# Antibody mutations against a DUF86 domain-containing protein

Target, a DUF86 domain-containing protein from Advenella: MNPNRQPLQHYLAQILEAIKRLQTHTGNISEINFLSNIPAQDSSLHELANIAQSCRALCQFYELYAKANPQIPFQAMARFDQLPDGEKNPEILDLEAMDLWEIIKVDLPRFQQQVTQAQTVLKQKKS

Starting antibody Fv, numbered sequentially along each chain: VH: EVQLVESGAEVKKPGSSVKVSCKASGYTFTNRKIHWVRQAPGQGLEWMGGINFLFGRAYYAQKFQGRVTITADESTSTAYMELSSLRSEDTAVYYCARFPTSKDVDGGVWGQGTTVTVSS VL: QSALTQPASVSGSLGQSVTISCTGTSSNIGGFNAVSWYQQHPGKAPNLMIYENIRASGVSNRFSGSKSGNTASLTISGLQAEDEADYYCSSRADIVIWVFGGGTKLTVL

Computed backbone of the complex, before any changes:
């Protein structure tokens, strides 16, 4: 499917919605449970890929915005997207459960806060 | 072969700063974290902090928060640790290290160590 | 003070077995965090020996690692003179924080 370009605000909203879905899947799971739970790890990877897809589209269609906001790790997040032929990105092939847990518990909440702040700035400029 | 090579020994005065470098080779630099561990004379190993290159995020032990800065230069495959407001008790050997993972146990590699002496 | 407790020293005769303990809490060793064991000879950097129960390449099968509850153990069988060194355990203490044991000096008699 050839994705149509969407407004910048659309991609920010998609990122936030996907983060919330991932957090719902993992919010009541202990570290111990997650590290031994392959299905939960796989579900988290799939949601991470959804977040990454929106980040890749944002970086592609709004390159100047992404470059103006280098503190927001859109490019780093885009690494988790699948390659165009459906192959996993080689940069994530060696990801261990504890690395994924770190992303979920440390990196995603910070990214969520940054994207929420970016939404607020865009709304203020429109008003 | 994976190698971590650190910069040479340093002699510093109290109140100054030191910046130790750690050049990595034999792997893709951004695929693994770099940690910094120090060892004072006759003492054990002490974790200071590390850097996750995936997001460029550094993490610090509470003891060093505010005095240590860990950075990296991907273009030269080099990590840096800067310790400020030096005191005599900061005299130690400073190691950079990769820690092992379940998929790559042999990836647990250490630099040769950098001796930093703080004396007036 | 170290967050992981090791005996300050252990000793054994050539050919004997020794066990070095590393005791932590449920927030590190007891929390499914992997335990690493390092050997350090005088004047040298630490070398990884064991990650959990997996030996690094070139490490003799005389070295084995195990864990029960909050305590990890390094067992060295068939002691040889070159085993005389300092041994450190390490573990994650939080998602992004690591800790080391205080170290154990192994003397081979």
């Amino acid at each position: 499917m050839n994705p149509n370009r969407q407004p910048l605000q659309h991609y920010l909203a998609q990122i936030l919605e996907a983060i919330k879905r991932l957090q719902t899947h993992t919010g009541n799971i202990s570290e111990i449970n997650f590290l031994s739970n392959i299905p939960a790890q796989d579900s988290s990877l799939h949601e991470l890929a959804n977040i990454a897809q929106s980040c890749r589209a944002l970086c592609q269609f709004y390159e100047l915005y992404a470059k103006a906001n280098p503190q927001i790790p859109f490019q780093a997040m885009a690494r988790f997207d699948q390659l165009p032929d459906g192959e996993k990105n080689p940069e994530i092939l060696d990801l261990e459960a504890m690395d994924l847990w770190e992303i979920i518990k440390v990196d995603l909440p910070r990214f969520q806060q940054q994207v929420t702040q970016a939404q607020t700035v865009l709304k203020q400029k429109k008003s | 072969e994976v190698q971590l090579v650190e910069s040479g020994a340093e002699v510093k005065k109290p109140g100054s700063s030191v910046k130790v470098s750690c050049k990595a080779s034999g792997y893709t630099f951004t695929n693994r974290k770099i940690h910094w561990v120090r060892q004072a004379p006759g003492q054990g190993l002490e974790w200071m902090g590390g850097i996750n290159f995936l997001f460029g995020r550094a993490y610090y032990a509470q003891k060093f928060q505010g005095r240590v800065t860990i950075t990296a230069d991907e273009s030269t495959s080099t990590a840096y640790m800067e310790l400020s407001s030096l005191r005599s008790e900061d005299t130690a050997v400073y190691y950079c290290a990769r820690f092992p993972t379940s998929k790559d146990v042999d990836g647990g590699v250490w630099g040769q160590g950098t001796t930093v002496t703080v004396s007036s | 003070q170290s967050a992981l407790t090791q005996p300050a020293s252990v000793s054994g005769s050539l050919g004997q077995s020794v066990t070095i303990s590393c005791t932590g809490t449920s927030s590190n060793i007891g929390g499914f965090n992997a335990v690493s064991w390092y050997q350090q000879h005088p004047g040298k950097a630490p070398n990884l020996m064991i990650y959990e129960n997996i030996r690094a390449s070139g490490v003799s099968n005389r070295f084995s690692g195990s864990k029960s509850g909050n305590t990890a153990s390094l067992t060295i069988s068939g002691l040889q003179a070159e085993d005389e060194a300092d041994y450190y355990c390490s573990s994650r203490a939080d998602i992004v924080i690591w800790v080391f044991g205080g170290g154990t000096k192994l003397t081979v008699l």

All structures here are computed, and every effect on binding is a prediction rather than a measurement.

## Heavy-chain F55L and Y59K

What happens when leucine and lysine replace two CDR-H2 aromatics?

Result: Predicted affinity is lower than for the starting design. Heavy-chain L55 gains target F80 but loses P73, M77 and I103, while heavy-chain K59 only grazes target V106, where tyrosine packed. Reduced nonpolar contact may explain the drop.

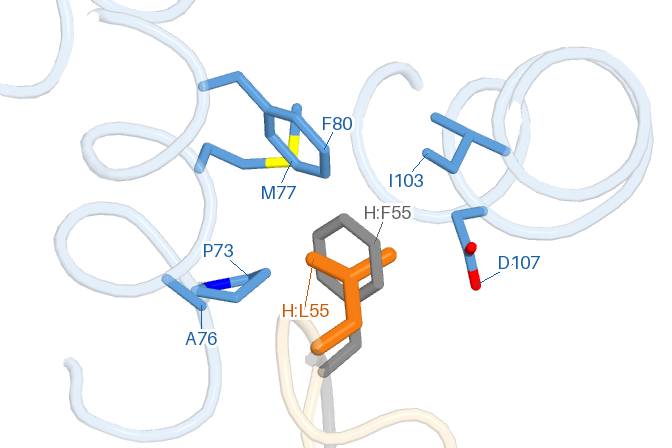
Heavy-chain F55L, with the old side chain gray, the new one orange and target residues, including M77, F80 and I103, blue. These views use one predicted model apiece and draw its polar contacts as dashes; the text counts only contacts that most of the models share.

## Heavy-chain K33V and T101N

How do valine in CDR-H1 and asparagine in CDR-H3 fare?

Result: This variant scores below the starting design. Heavy-chain V33 cannot form lysine's salt bridge to target E102, a plausible cost. Heavy-chain N101 trades a hydrogen bond with target E96 for one with the D94 backbone.

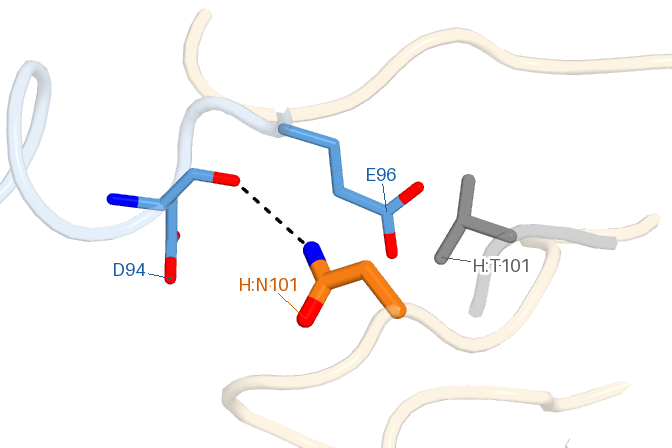
Heavy-chain T101N beside target D94 and E96.

## Heavy-chain F55L and light-chain R92Y

What if F55L comes with a tyrosine in CDR-L3?

Result: Predicted affinity is about unchanged, so the starting design stays. Heavy-chain L55 again loses target P73 and M77 but keeps I103. Light-chain Y92 retains target M98 and adds a hydrogen bond to E102, possibly offsetting the lost packing.

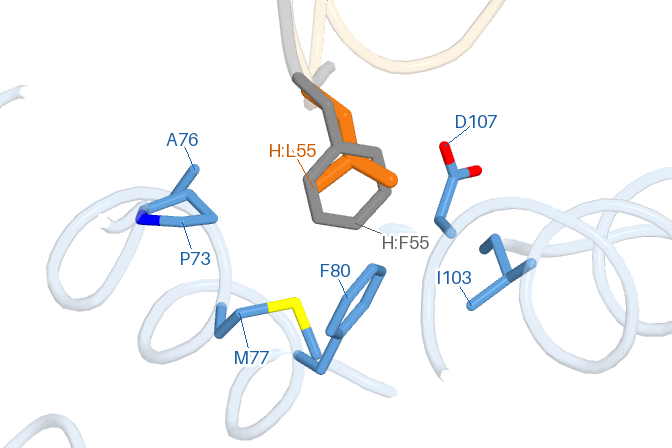
Heavy-chain F55L among target P73, M77, F80 and I103.

## Light-chain I95R

How does a positive charge in place of this isoleucine affect binding?

Result: The mutation is expected to reduce affinity. Light-chain I95 lies against target M98, W101, E102, K105 and V106. Arginine forms a salt bridge to target E31 but gives up K105 and V106, suggesting that a branched hydrophobic side chain fits this patch better.

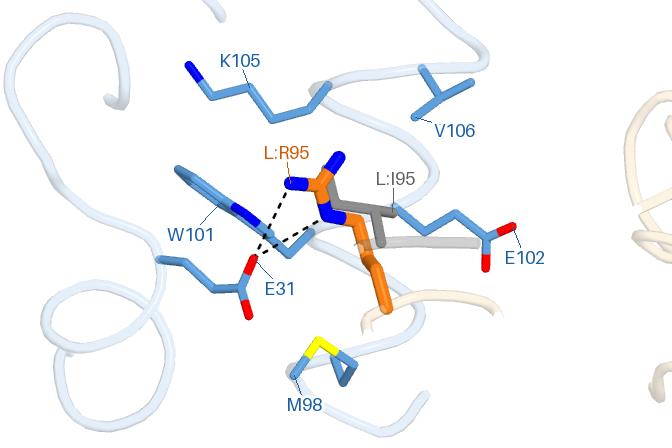
Light-chain I95R with target E31, M98, W101, K105 and V106.

## Heavy-chain F53G and light-chain R92N

What follows from shrinking a side chain on each chain?

Result: The variant is a poorer predicted binder. Light-chain N92 only brushes target M98, which arginine rested against. Heavy-chain position 53 has no stable target contact before or after, so any effect of the flexible glycine is probably indirect.

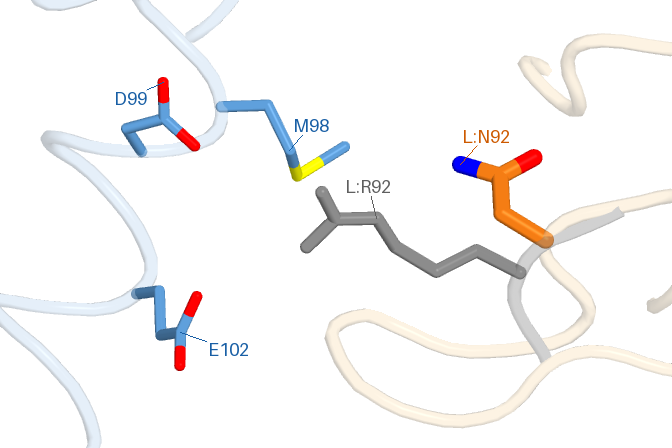
Light-chain R92N near target M98, D99 and E102.

## Heavy-chain F55K and K103H

What do lysine in CDR-H2 and histidine in CDR-H3 do together?

Result: Predicted affinity is far lower. The complex cannot be modeled reliably, so the new contacts are unknown. Heavy-chain F55 covers a largely nonpolar patch where a charge may be costly, but K103H, beside target E96, could also contribute.

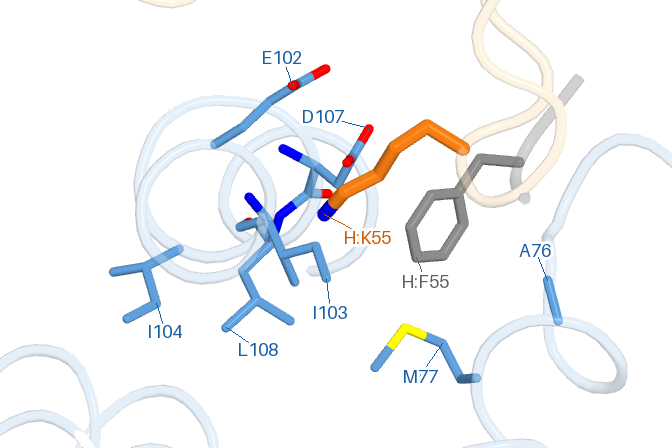
Heavy-chain F55K, overlaid on the earlier design's pose, with target A76, M77, I103 and D107.

## Heavy-chain F29S and T101K

How does serine in CDR-H1 combine with lysine in CDR-H3?

Result: Predicted affinity is higher, and both mutations are carried forward. Heavy-chain K101 gives up threonine's hydrogen bond to target E96 but bonds to the D94 backbone and forms a salt bridge with D99. A positive charge plausibly suits this acidic stretch. Heavy-chain S29 grazes target D94, where F29 had no stable contact, and heavy-chain R32 pairs with target E91. Neither mutation can be credited alone.

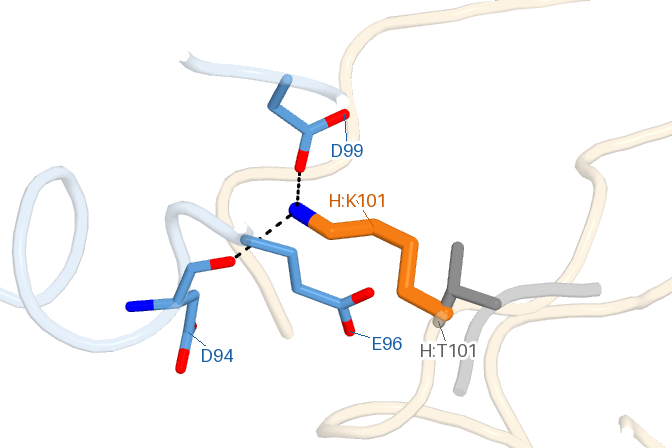
Heavy-chain T101K with target D94, E96 and D99.

## Heavy-chain L54F and K101Y

What is the effect of introducing two aromatic rings?

Result: The variant scores below the best design so far. Heavy-chain Y101 still touches target E96 but loses the D99 salt bridge and D94 hydrogen bond. Heavy-chain F54 keeps target F80 while exchanging A76 and R79 for L95. Either loss could matter.

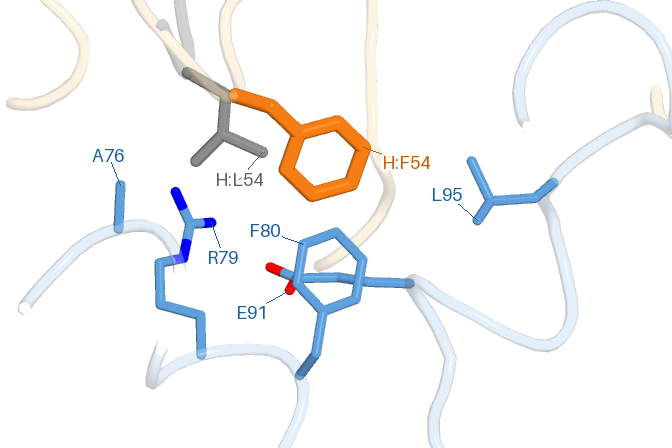
Heavy-chain L54F with target A76, R79, F80 and L95.

## Heavy-chain T30I

What happens when this CDR-H1 threonine becomes isoleucine?

Result: The mutation is expected to enhance affinity and is kept. Heavy-chain T30 lies against target loop residues P90, E91 and D94, whereas I30 contacts target R79 and L95. Leucine and the hydrocarbon stem of arginine are likely good partners for a nonpolar side chain. The gain comes despite loss of the salt bridge between heavy-chain R32 and target E91.

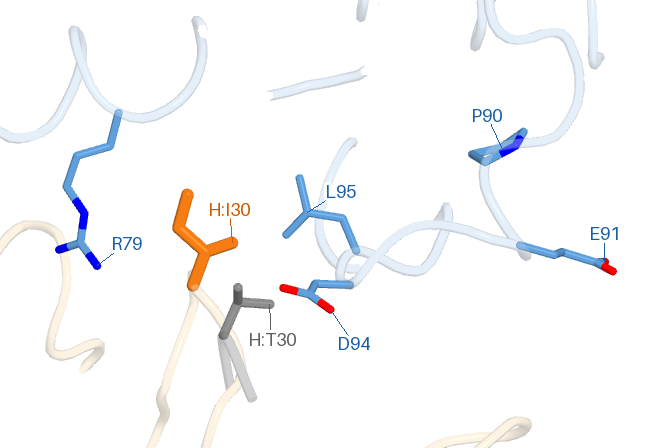
Heavy-chain T30I among target R79, P90, E91, D94 and L95.

## Heavy-chain K103R

Does it matter which positive residue occupies this CDR-H3 position?

Result: The variant scores about level with the best design so far and is not adopted. Arginine adds a hydrogen bond to the target L95 backbone. Both residues bond to target E96 through their own backbone, which may explain the tolerance.

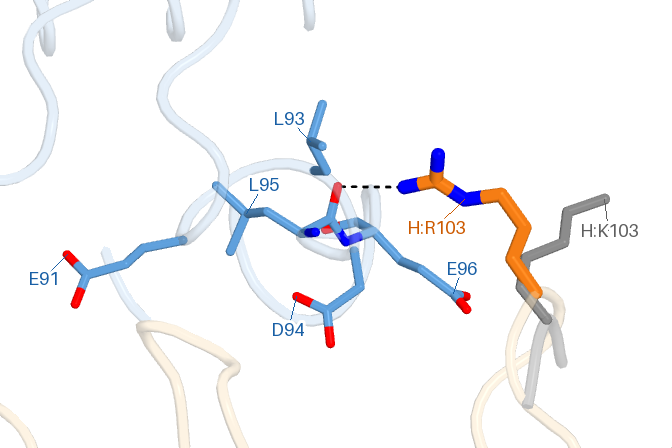
Heavy-chain K103R beside target D94, L95 and E96.

## Heavy-chain I30D and light-chain R92Y

How does aspartate in CDR-H1 fare alongside tyrosine in CDR-L3?

Result: This is a far poorer predicted binder. Heavy-chain D30 loses the packing against target R79 and L95 and sits near D99, where like charges probably repel. Light-chain Y92 still touches target E31 and M98 but lacks the salt bridge to E31 that arginine makes in the best design so far.

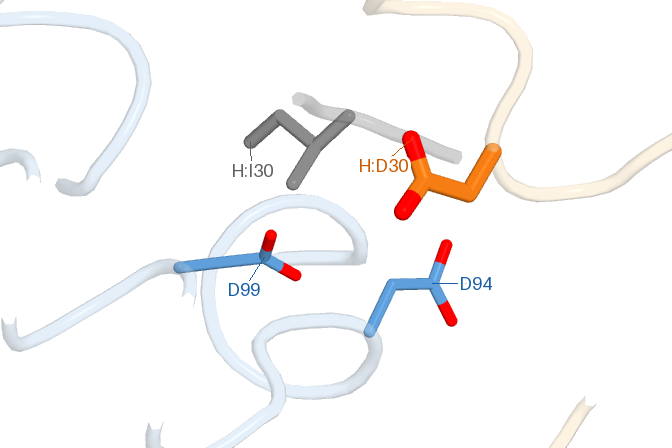
Heavy-chain I30D near target D94 and D99, with the old binder overlaid on the new pose.

## Heavy-chain I30T and K101S

What do small hydroxyl side chains do at these positions?

Result: Predicted affinity is lower. Heavy-chain T30 leaves target R79 and L95 and only skims D94. Heavy-chain S101 hydrogen-bonds to target E96 but forfeits the D99 salt bridge. New polar contacts from heavy-chain S29 and R32 apparently do not compensate.

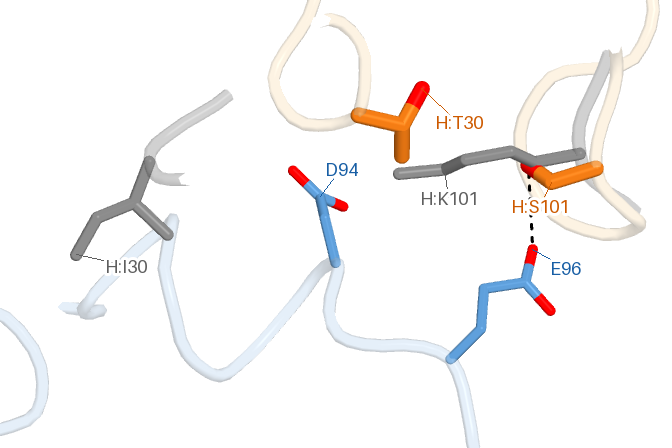
Heavy-chain I30T and K101S near target D94 and E96, with the old binder overlaid on the new pose.

## Heavy-chain T28I and N52Y

What comes of replacing two small polar residues with larger ones?

Result: The variant is a better predicted binder, and both mutations are carried forward. Heavy-chain Y52 rests against target I103, whereas asparagine only brushed E102 and D107. Heavy-chain position 28 stays marginal, grazing target E91 instead of D94. Nearby, heavy-chain S29 and N31 gain hydrogen bonds to target D94 and D99, respectively. The benefit could come from the ring, a better-seated CDR-H1, or both.

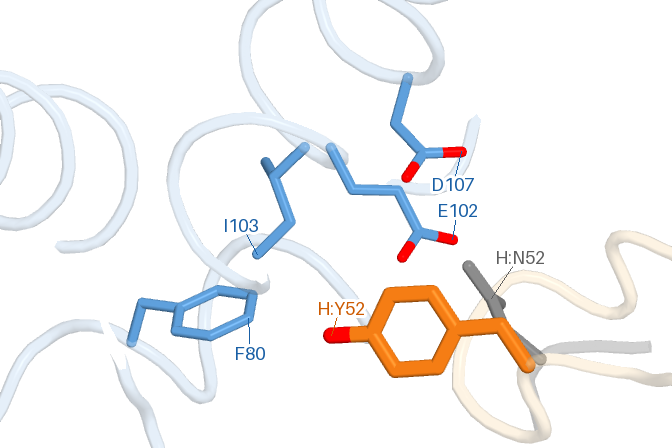
Heavy-chain N52Y with target F80, E102, I103 and D107.

## Heavy-chain S29A and K103R

What if K103R accompanies removal of a CDR-H1 hydroxyl?

Result: The pair is expected to reduce affinity. Heavy-chain A29 touches target E91 but loses serine's hydrogen bonds to D94 and the E91 backbone, and heavy-chain N31 lets go of target D99. Heavy-chain R103 keeps the backbone bond to target E96. Since K103R alone is about neutral in an earlier design, S29A is the likelier cause.

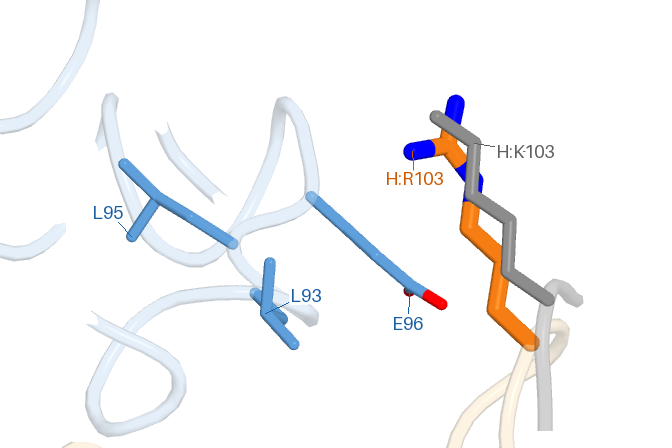
Heavy-chain K103R beside target L93, L95 and E96.

## Heavy-chain S29L and N31S

How does the design respond to leucine and serine at these CDR-H1 positions?

Result: It scores below the best design so far. Heavy-chain L29 only skims target E91 and D94, where serine made hydrogen bonds. Heavy-chain S31 bonds to target D94 instead of D99 and touches I92 instead of L95. The earlier polar network appears to fit better.

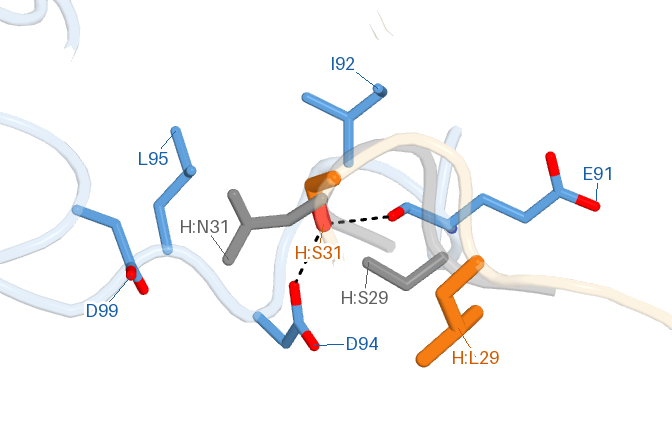
Heavy-chain S29L and N31S among target E91, I92, D94, L95 and D99.

## Heavy-chain K103Y and light-chain I95R

What happens with tyrosine in CDR-H3 and arginine in CDR-L3?

Result: Predicted affinity is far lower. Of isoleucine's target contacts, light-chain R95 retains only M98. Heavy-chain Y103 bonds to the backbone of target D94 and L95 instead of to E96, and heavy-chain D104 comes near the like-charged target D94. I95R alone is unfavorable in the starting design, but its share here is uncertain.

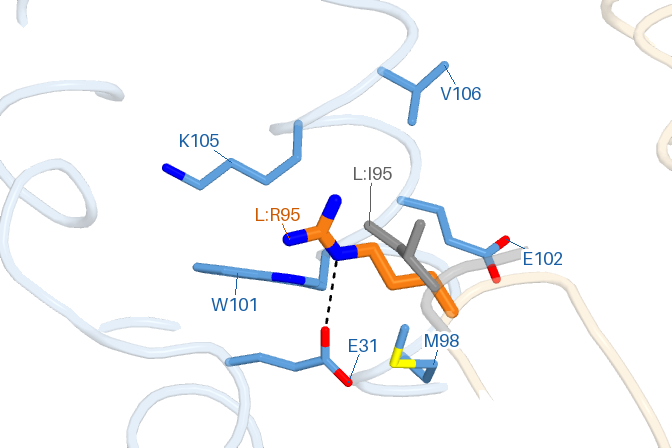
Light-chain I95R with target M98, W101, E102, K105 and V106.

## The final design and what the target favors

The best design overall carries heavy-chain T28I, F29S, T30I, N52Y and T101K: VH: EVQLVESGAEVKKPGSSVKVSCKASGYISINRKIHWVRQAPGQGLEWMGGIYFLFGRAYYAQKFQGRVTITADESTSTAYMELSSLRSEDTAVYYCARFPKSKDVDGGVWGQGTTVTVSS VL: QSALTQPASVSGSLGQSVTISCTGTSSNIGGFNAVSWYQQHPGKAPNLMIYENIRASGVSNRFSGSKSGNTASLTISGLQAEDEADYYCSSRADIVIWVFGGGTKLTVL

Its predicted affinity is far higher than the starting design's, and its interface is modeled with confidence.

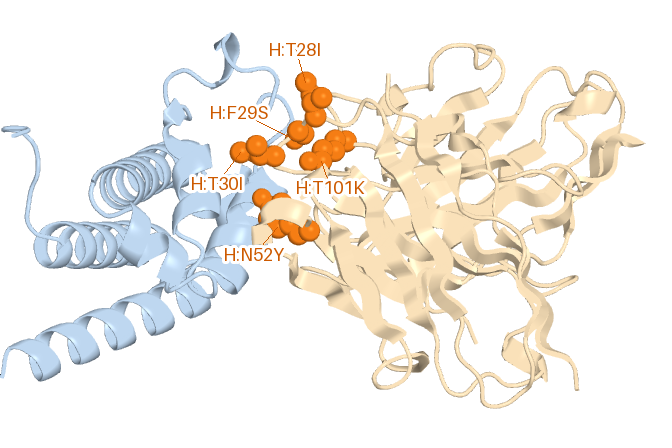
The final complex, with the target pale blue, the binder pale orange and side chains that differ from the start as orange spheres.

The predictions favor positive charges and hydrogen bonds along the target's acidic stretch from E91 to E102. Heavy-chain K33 pairs with target D99 and E102, and heavy-chain K101 with target D94 and D99. Small polar heavy-chain S29 and N31 add hydrogen bonds, while the CDR-H3 backbone holds target E96.

Against the target's helices, they favor hydrophobic and aromatic side chains. Heavy-chain I30 and L54 meet target R79 and F80, heavy-chain Y52 covers target I103, and heavy-chain F55 lies on target A76 and M77. Light-chain I95 fits the patch around target M98, W101 and V106.

The predictions argue against an acidic residue at heavy-chain position 30, a positive charge at heavy-chain 55 or light-chain 95, and removal of the heavy-chain S29 hydroxyl or the K33 and K101 charges. Most of this advice rests on paired mutations, with heavy-chain T30I and light-chain I95R giving the most direct evidence.